# Side-chain changes in an antibody Fv directed at a pseudouridine synthase

The target, a pseudouridine synthase from Cellvibrionaceae, or possibly one domain of it: MTAVLSILSAIETELKSTQLWSEQRPSDEALASSQPFCIDTLTLPQWIQFVLLERLKHMIKLDTPLPAQCGVAPMAEEYFKPTNDGQRLIALLNELDQVLSRQTTR

The starting antibody Fv: VH: QVQLQQSGGGSVKPGGSLKLSCSASGFDITTAAMSWVRQTPEKRLEWVASMGVGGKIKYPDTVKGRFTISRDTVKNIVYLQMSSLRSEDTAMYYCVRRIFYLYYWGQGTTVTVSS VL: DVLLTQTPLSLPVSLGEQASISCRSSQSLVSSRFGKTLEWYLQKPGQSPKLLIYKASNRASGVPDRFSGSGSGTDFTLKISRVEAEDLGIYYCFQDLHFPLTFGGGTKLEIK

Computed backbone of the complex, before any changes:
């Protein structure tokens, strides 16, 4: 979906421009964590890059129904405390949920 | 395994300077919020500096202009440069890593400011 | 600045008794974005503080279920249902909703 793909691209760009994009993929063990957001093995930017973005792009490629929301923005707000220096990324994550919500009301 | 190894404490006269070090292993310091918290002889805990994941820095007014948090991302070390030290800065200083509710506190290093 | 007032300052107990510690905030610690932004720490003698409770009521990993937190707004409570010797030390509440970040003054839990 063009609107969703556009937001995913903006999230990728933001991670890169703020030096939060990883050049090395985490191990299969780290990605298989049973904890929410893999909080014991991944940083939140890594989880966004290697889990969220990859899953949504894969679902779009396969024309699979997308979720009504991903709910990542609250976790990002906690991640960037106490200085709150991730506000643009958080705004993009909220925008993603808004776009996803519009697509599931059909 | 996450570890925070602190060093650089000591005794100094009022007006003096010290630089505290916090050497991290088991994670990259650019991926977590790093803070300094001090505990006074009266056992009060006071936040004194933070550097967020994106590098944004904050201080309380009590130390602003005298303390500087910084980092060396190659050596994976967080610093607290303290200058114009006063007797009320006497405390145990802790380096603290925060990722969500996963907190790690260093072992602490003592700073004593006295004549 | 947000003032966190803990009562009592010293809490003598016998082993096996219940203990209750209060933390009152000069401003609300509830946020629509962050929820209840109050934490409890325990500092045992000779150790760094360790997180017990986050977001007012959630136990940190490895914390026994005899610890429970409750409260909202400006009034928060930590309870220990059956005090054990390992629970002795100084308890602090902490808030990170309002700048500057602040701790309560501490409550020393000690043997009667």
């Amino acid at each position: 979906m063009t609107a969703v793909l556009s937001i995913l691209s903006a999230i990728e760009t933001e991670l890169k421009s703020t030096q939060l994009w990883s050049e090395q993929r985490p191990s299969d063990e780290a990605l298989a964590s049973s904890q929410p957001f893999c909080i014991d093995t991944l940083t939140l930017p890594q989880w966004i890059q290697f889990v969220l973005l990859e899953r949504l792009k894969h679902m779009i490629k396969l024309d699979t129904p997308l979720p009504a929301q991903c709910g990542v923005a609250p976790m990002a707000e906690e991640y960037f405390k106490p200085t709150n220096d991730g506000q643009r990324l958080i705004a993009l994550l909220n925008e993603l949920d808004q776009v996803l919500s519009r697509q599931t009301t059909r | 395994q996450v570890q925070l190894q602190q060093s650089g404490g000591g005794s100094v006269k009022p007006g003096g300077s010290l630089k505290l070090s916090c050497s991290a292993s088991g994670f990259d310091i650019t991926t977590a919020a790093m803070s300094w918290v001090r505990q006074t002889p009266e056992k009060r805990l006071e936040w004194v500096a933070s550097m967020g994941v994106g590098g944004k820095i904050k201080y309380p007014d009590t130390v602003k202009g005298r303390f500087t948090i910084s980092r060396d991302t190659v050596k994976n070390i967080v610093y607290l440069q303290m200058s114009s030290l006063r007797s009320e800065d006497t405390a145990m200083y802790y380096c603290v890593r925060r990722i969500f509710y996963l907190y790690y506190w260093g072992q602490g290093t003592t700073v004593t400011v006295s004549s | 600045d947000v003032l966190l007032t803990q009562t009592p300052l010293s809490l003598p107990v016998s082993l096996g008794e219940q203990a209750s510690i209060s933390c009152r905030s000069s401003q609300s610690l509830v946020s629509s974005r962050f929820g209840k932004t109050l934490e409890w720490y325990l500092q045992k003698p000779g150790q760094s503080p360790k997180l017990l409770i986050y977001k007012a009521s959630n136990r940190a990993s490895g914390v026994p279920d005899r610890f429970s937190g409750s409260g909202s707004g400006t009034d928060f409570t930590l309870k220990i249902s059956r005090v054990e010797a390992e629970d002795l030390g100084i308890y602090y509440c902490f808030q990170d909703l309002h700048f500057p970040l602040t701790f309560g003054g501490g409550t020393k839990l000690e043997i009667k």

The site combines helical residues of the target, including Leu44, Met75 and the run from Glu77 to Phe80, with loop residues, including Ile39 to Thr43 and Lys81 to Asp85. All structures and binding effects described here are inferred by computation, and none has been observed experimentally. Numbering is sequential along each chain. Each variant is compared with the template, the best design up to that point.

## The heavy-chain CDR-H1 and CDR-H2 and the light-chain CDR-L3

The first variant changes heavy-chain alanine 33 to isoleucine and light-chain phenylalanine 99 to tyrosine. The starting Fv cannot be placed reliably on the target, so neither old residue has known contacts. The pair is predicted to be deleterious. The placement stays uncertain, and the effects cannot be separated.

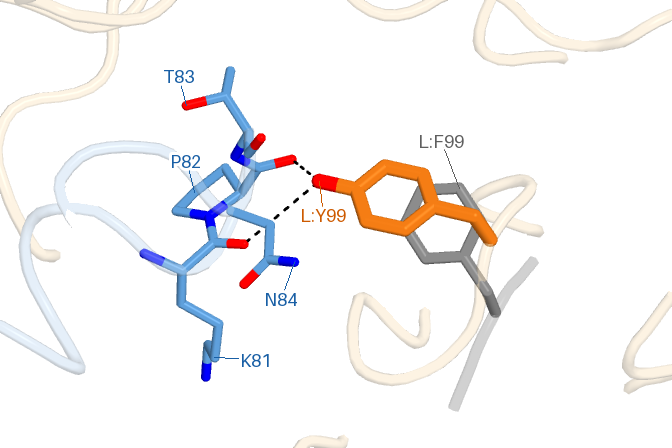
Light-chain phenylalanine 99 to tyrosine near target Lys81 to Asn84, with the old side chain gray, the new one orange and target residues blue. These views use one predicted model apiece and draw its polar contacts as dashes; the discussion ignores those that don't recur across predictions.

Changing heavy-chain lysine 56 to arginine preserves the charge of a CDR-H2 residue whose partners are likewise undefined. The calculation disfavors it, and no dependable pose emerges to explain why.

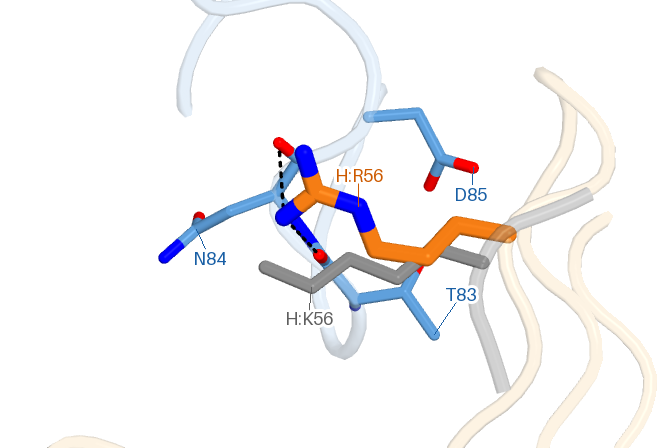
Heavy-chain lysine 56 to arginine, with target Thr83, Asn84 and Asp85.

Light-chain leucine 101 to methionine puts a more flexible side chain at a CDR-L3 position with no assignable contacts. This variant is predicted to bind worse, again without a trustworthy pose.

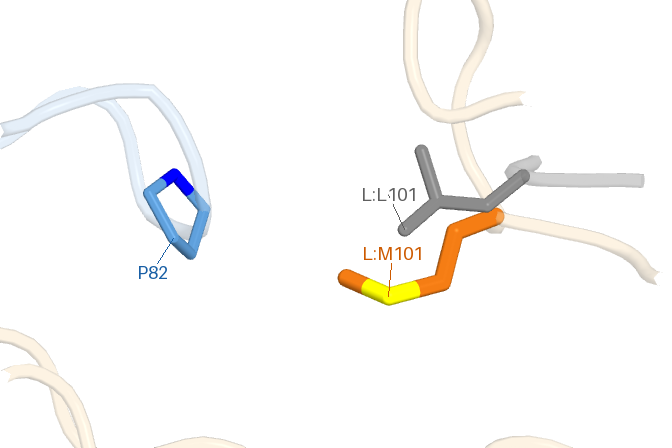
Light-chain leucine 101 to methionine, with target Pro82.

## The light-chain CDR-L1 and CDR-L2

In CDR-L1, light-chain threonine 37 to aspartate adds a negative charge where contacts are so far unresolved. The change is predicted to be advantageous and enters the template. The Fv now has a defined pose, with Asp37 forming a salt bridge to target Lys81. This pairing probably outweighs the repulsion from nearby target Glu78.

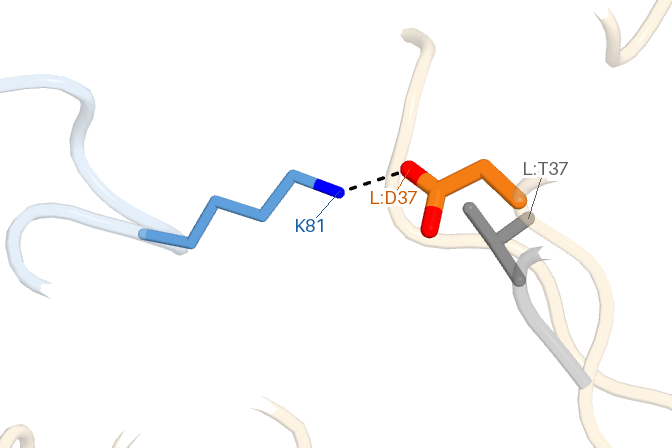
Light-chain threonine 37 to aspartate, with target Lys81.

Light-chain phenylalanine 34 to arginine replaces a ring that rests against target Glu77 and Lys81. The calculation favors the variant, which becomes the template. Arg34 still lies along Lys81, and adds a salt bridge to Glu77 and a hydrogen bond to target Asn84. A long, charged side chain seems to suit this polar surface better than a ring.

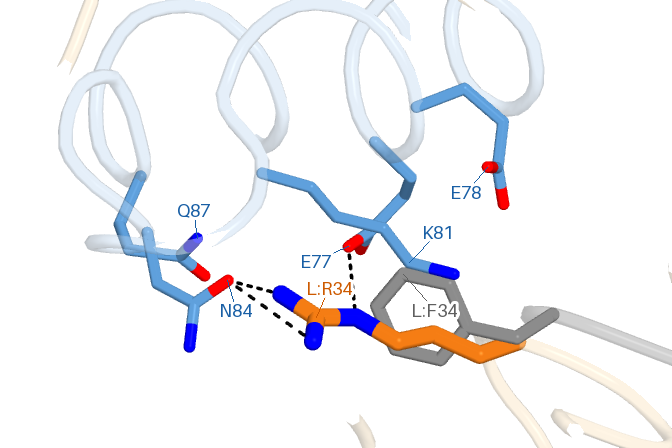
Light-chain phenylalanine 34 to arginine, with target Glu77, Lys81 and Asn84.

Light-chain lysine 55 to glycine removes a CDR-L2 side chain that pairs with target Glu78 but also sits near the like-charged Lys81. The change is predicted to be damaging. Gly55 makes no lasting contact, suggesting that the salt bridge is worth more than the repulsion costs.

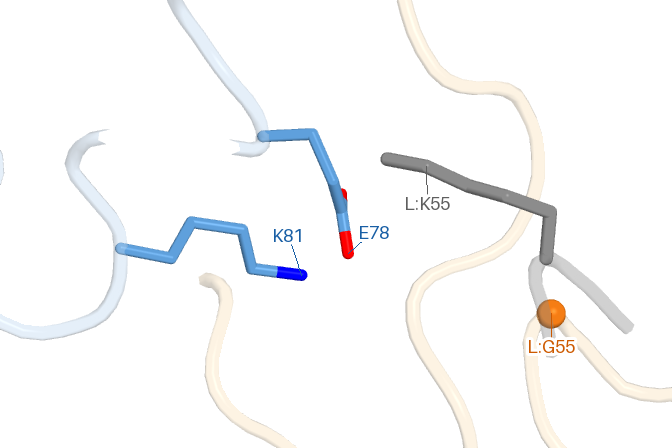
Light-chain lysine 55 to glycine, with target Glu78 and Lys81.

## The heavy-chain CDR-H3

Heavy-chain phenylalanine 100 to tryptophan enlarges a ring that lies against target Ile39, Met75, Glu78 and Tyr79. The predicted effect is neutral, so the template keeps Phe100. Tryptophan reaches Leu44 and gives up Glu78, apparently an even exchange in this largely hydrophobic patch.

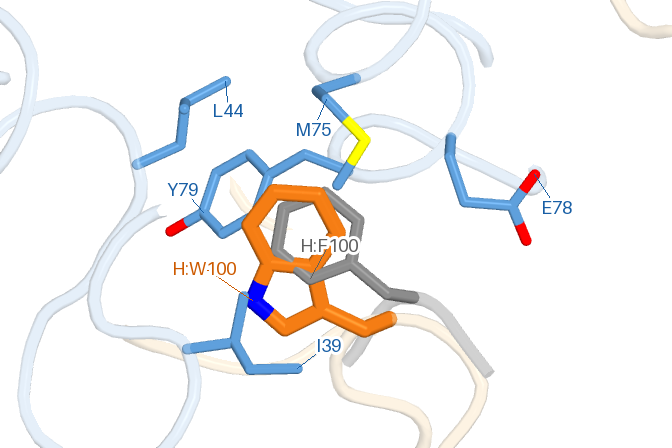
Heavy-chain phenylalanine 100 to tryptophan, with target Ile39, Leu44, Met75, Glu78 and Tyr79.

Heavy-chain leucine 102 to arginine alters a residue with no stable hold on the target. It is predicted to be beneficial and is carried forward. Arg102 makes no stable contact here either, although heavy-chain Ile99 now meets target Tyr79. The benefit may be indirect, as the arginine's own contacts do not explain it.

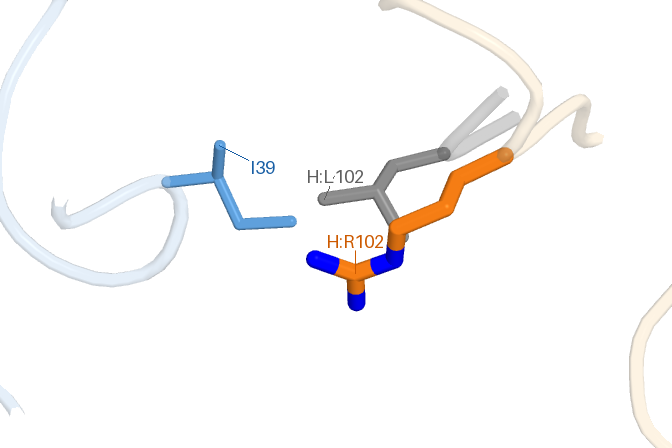
Heavy-chain leucine 102 to arginine, with target Ile39.

## The surface from target Glu77 to Asn94

One variant combines light-chain arginine 33 to glutamine with light-chain arginine 34 to lysine. Arg33 only grazes target Glu77, Gln87, Ile90 and Asn94, while Arg34 in this template lies against Glu77 and the like-charged Lys81. The pair is strongly disfavored by the calculation. Gln33 brushes Glu77 alone, and Lys34 keeps the old packing. Losing positive charge near Glu77 may matter, but neither change is isolated.

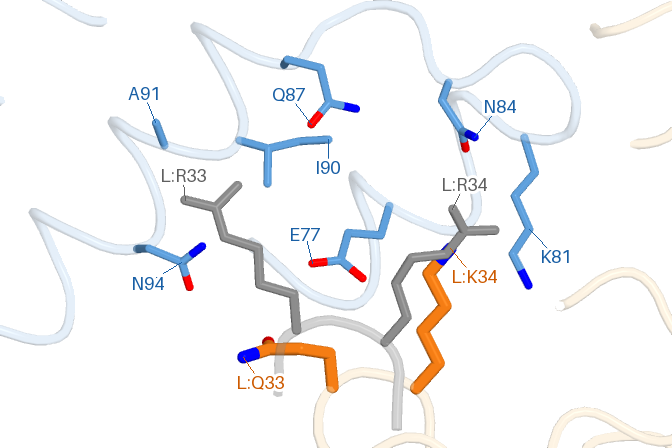
Light-chain arginine 33 to glutamine and arginine 34 to lysine, with target Glu77, Lys81, Gln87, Ile90 and Asn94.

Heavy-chain lysine 56 to arginine is tried on the present template, where the lysine touches target Thr83 and Asp85. It is predicted to be tolerated, without gain, and is not adopted. Arginine keeps these contacts and adds a backbone hydrogen bond to Asp85, which seems to contribute little.

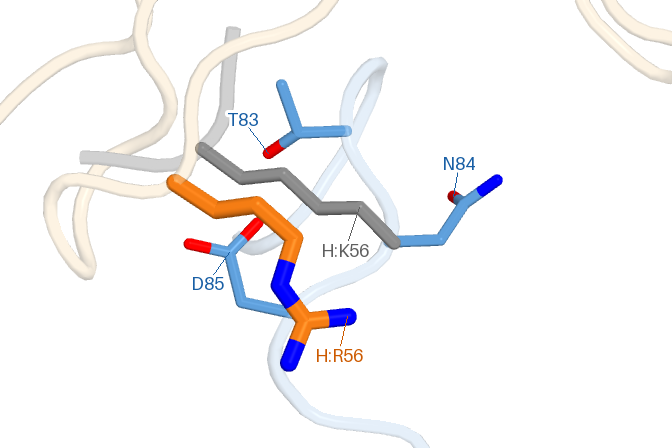
Heavy-chain lysine 56 to arginine, with target Thr83, Asn84 and Asp85.

Light-chain arginine 34 to tyrosine places an uncharged ring where the arginine meets target Glu77 and Lys81. The variant is predicted to bind far worse. Tyr34 retains the packing and hydrogen-bonds to target Asn84 and Gln87. Together with the phenylalanine comparison, this suggests that an aromatic ring cannot stand in for the positive charge.

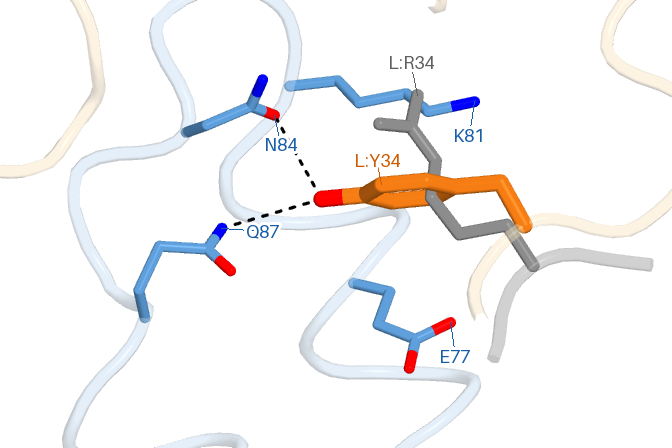
Light-chain arginine 34 to tyrosine, with target Glu77, Lys81, Asn84 and Gln87.

Heavy-chain tyrosine 101 to methionine is paired with light-chain arginine 33 to tyrosine. Tyr101 rests on target Glu78, and Arg33 skims Glu77 and its neighbors. The combination is predicted to be severely damaging. The Fv can no longer be placed reliably, and either change could be responsible.

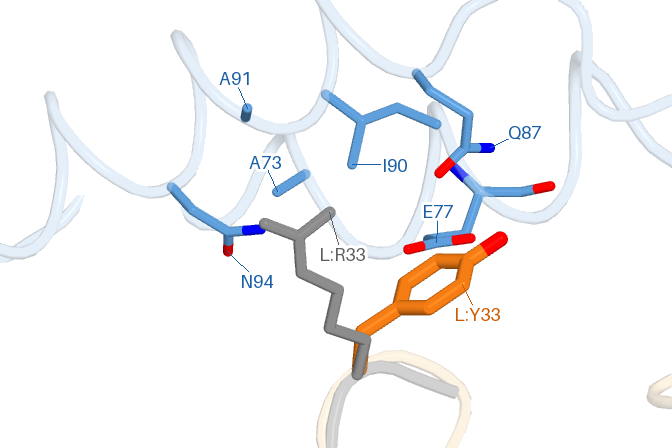
Light-chain arginine 33 to tyrosine, with the variant laid onto the earlier design's pose near target Glu77, Gln87, Ile90 and Asn94.

## The heavy-chain loops and neighboring light-chain residues

Heavy-chain phenylalanine 100 to tryptophan now accompanies heavy-chain tyrosine 103 to leucine. Phe100 occupies the patch around target Met75, whereas Tyr103 has no persistent contact. The pair is predicted to be advantageous, and both changes join the template.

Trp100 again reaches target Leu44, and Leu103 stays out of contact. Elsewhere in the heavy chain, Ile99 gains target Thr43, Arg102 gains Thr41, and Lys56 gains a backbone hydrogen bond to Asp85. Heavy-chain Thr31 leaves Thr43, and Val53 leaves Tyr79 and Phe80. Since tryptophan alone is neutral on an earlier template, the leucine may help CDR-H3 settle differently, but it is never tested alone.

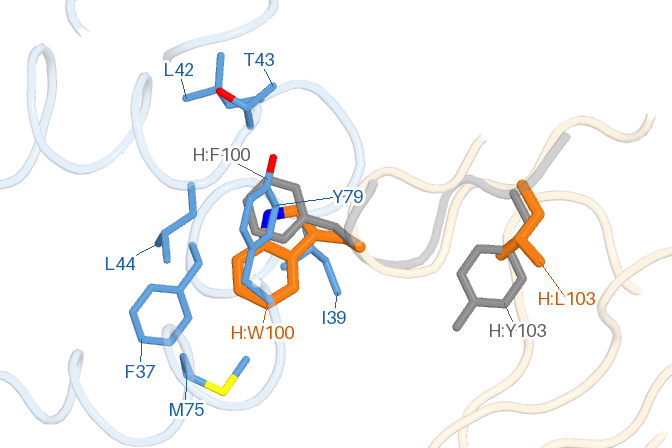
Heavy-chain phenylalanine 100 to tryptophan and tyrosine 103 to leucine, with the old binder laid onto the new pose near target Ile39, Leu44, Met75 and Tyr79.

Another variant joins heavy-chain lysine 56 to arginine with light-chain lysine 36 to arginine. Lys56 touches target Asp85 and makes a backbone hydrogen bond to it, while Lys36 has no regular partner. The calculation shows no clear preference, and the template stands. Arg56 adds packing and hydrogen bonds to the backbone of target Thr83 and Asn84, and Arg36 remains unengaged. Light-chain Lys55, however, loses its salt bridge to Glu78.

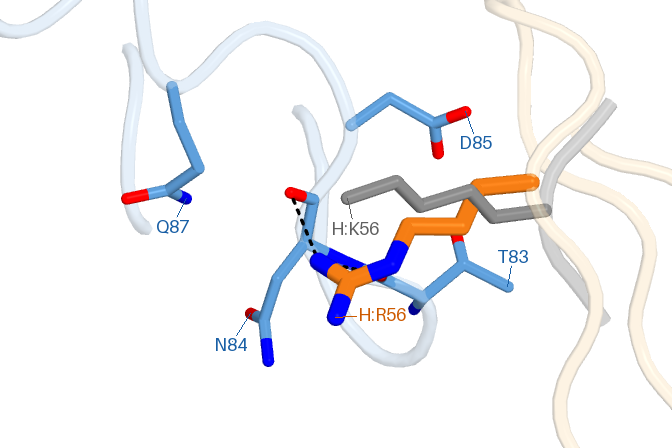
Heavy-chain lysine 56 to arginine, with target Thr83, Asn84, Asp85 and Gln87.

Heavy-chain lysine 56 to arginine is then made alone, from the same contact with target Asp85. It is predicted to be neutral and is not retained. The same new bonds appear, and light-chain Lys55 merely touches Glu78 instead of forming a salt bridge. Gain and loss may cancel.

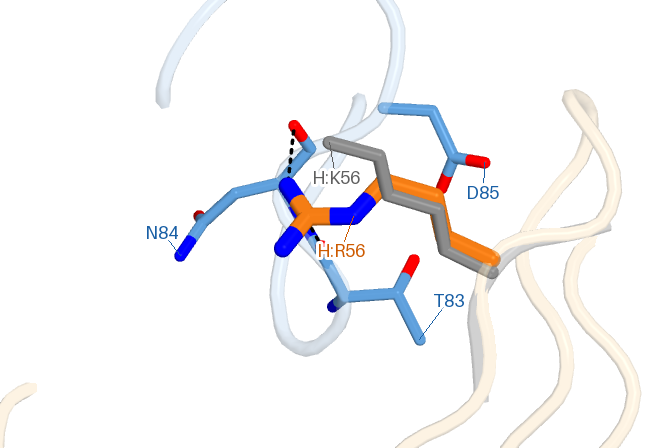
Heavy-chain lysine 56 to arginine alone, with target Thr83, Asn84 and Asp85.

Heavy-chain tyrosine 101 to aspartate replaces a ring that both rests on target Glu78 and hydrogen-bonds to it. The change is predicted to be highly deleterious. Asp101 holds no contact, plausibly because it is short and repelled by the glutamate. Heavy-chain Ile99 also leaves target Thr43, and Arg102 loses Ile39 and Asp40. The restored contacts of heavy-chain Thr31 and Val53 apparently do not compensate.

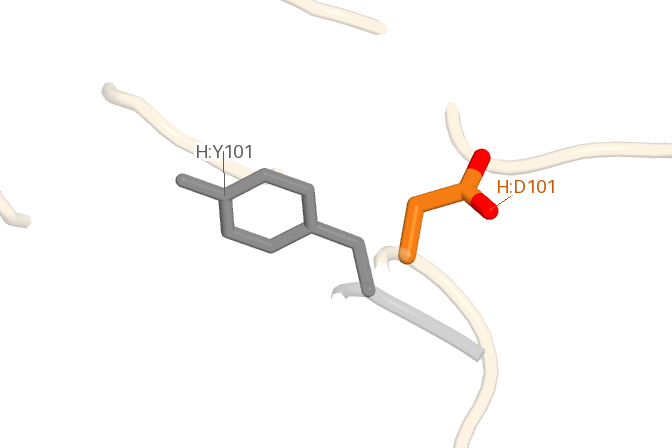
Heavy-chain tyrosine 101 to aspartate, with the old binder laid onto the new pose and no target residue near enough to draw.

Heavy-chain lysine 56 to methionine is combined with light-chain arginine 34 to phenylalanine. Lys56 contacts target Asp85, and Arg34 now lies against Glu77 and forms a salt bridge to Glu78. The variant is predicted to bind worse. Met56 keeps the backbone hydrogen bond, while Phe34 packs without a salt bridge and light-chain Asp96 loses its packing on target Lys81. The earlier results implicate position 34, though the methionine may contribute.

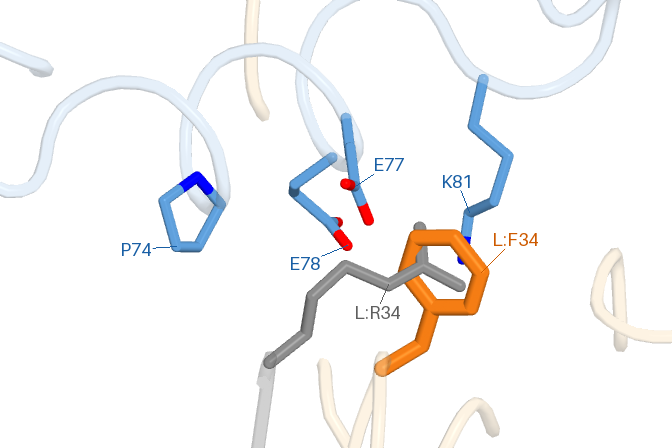
Light-chain arginine 34 to phenylalanine, with target Pro74, Glu77, Glu78 and Lys81.

## The interface as a whole

The best design carries light-chain Arg34 and Asp37 with heavy-chain Trp100, Arg102 and Leu103. It has a confidently modelled interface and is predicted to bind far better than the starting Fv.

Its sequence: VH: QVQLQQSGGGSVKPGGSLKLSCSASGFDITTAAMSWVRQTPEKRLEWVASMGVGGKIKYPDTVKGRFTISRDTVKNIVYLQMSSLRSEDTAMYYCVRRIWYRLYWGQGTTVTVSS VL: DVLLTQTPLSLPVSLGEQASISCRSSQSLVSSRRGKDLEWYLQKPGQSPKLLIYKASNRASGVPDRFSGSGSGTDFTLKISRVEAEDLGIYYCFQDLHFPLTFGGGTKLEIK

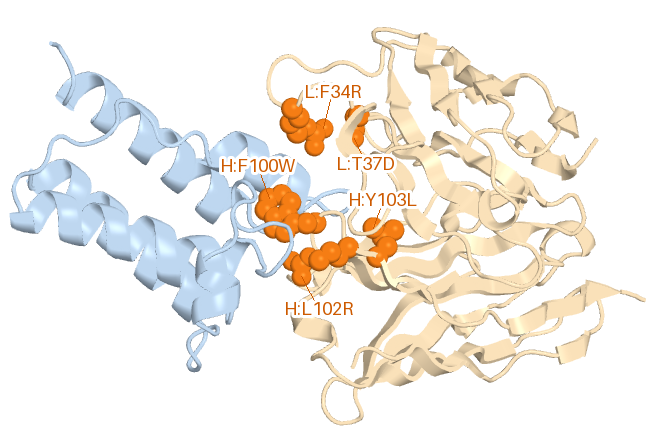
The whole final complex, with the target pale blue, the binder pale orange and side chains that differ from the start as orange spheres.

The predictions favor a light chain that complements the target's charges. Light-chain Arg33 pairs with Glu77, Arg34 and Lys55 with Glu78, and Asp37 and Asp96 with Lys81. Of these, positions 34, 37 and 55 have support from single changes.

In the heavy chain, they favor a large aromatic at position 100 against target Ile39, Met75 and Tyr79, and tyrosine at 101 against Glu78. Arginine is preferred to leucine at 102, where it ultimately hydrogen-bonds to the backbone of target Ile39 and Leu42. Heavy-chain residues 54 to 56 hold target Asp85 through backbone hydrogen bonds, and arginine at 56 offers no predicted gain over lysine.

The calculations argue against an aromatic ring at light-chain 34, removing the side chain at light-chain 55, or an acid at heavy-chain 101. Replacing light-chain Arg33 also appears risky, although it is only ever changed alongside another residue.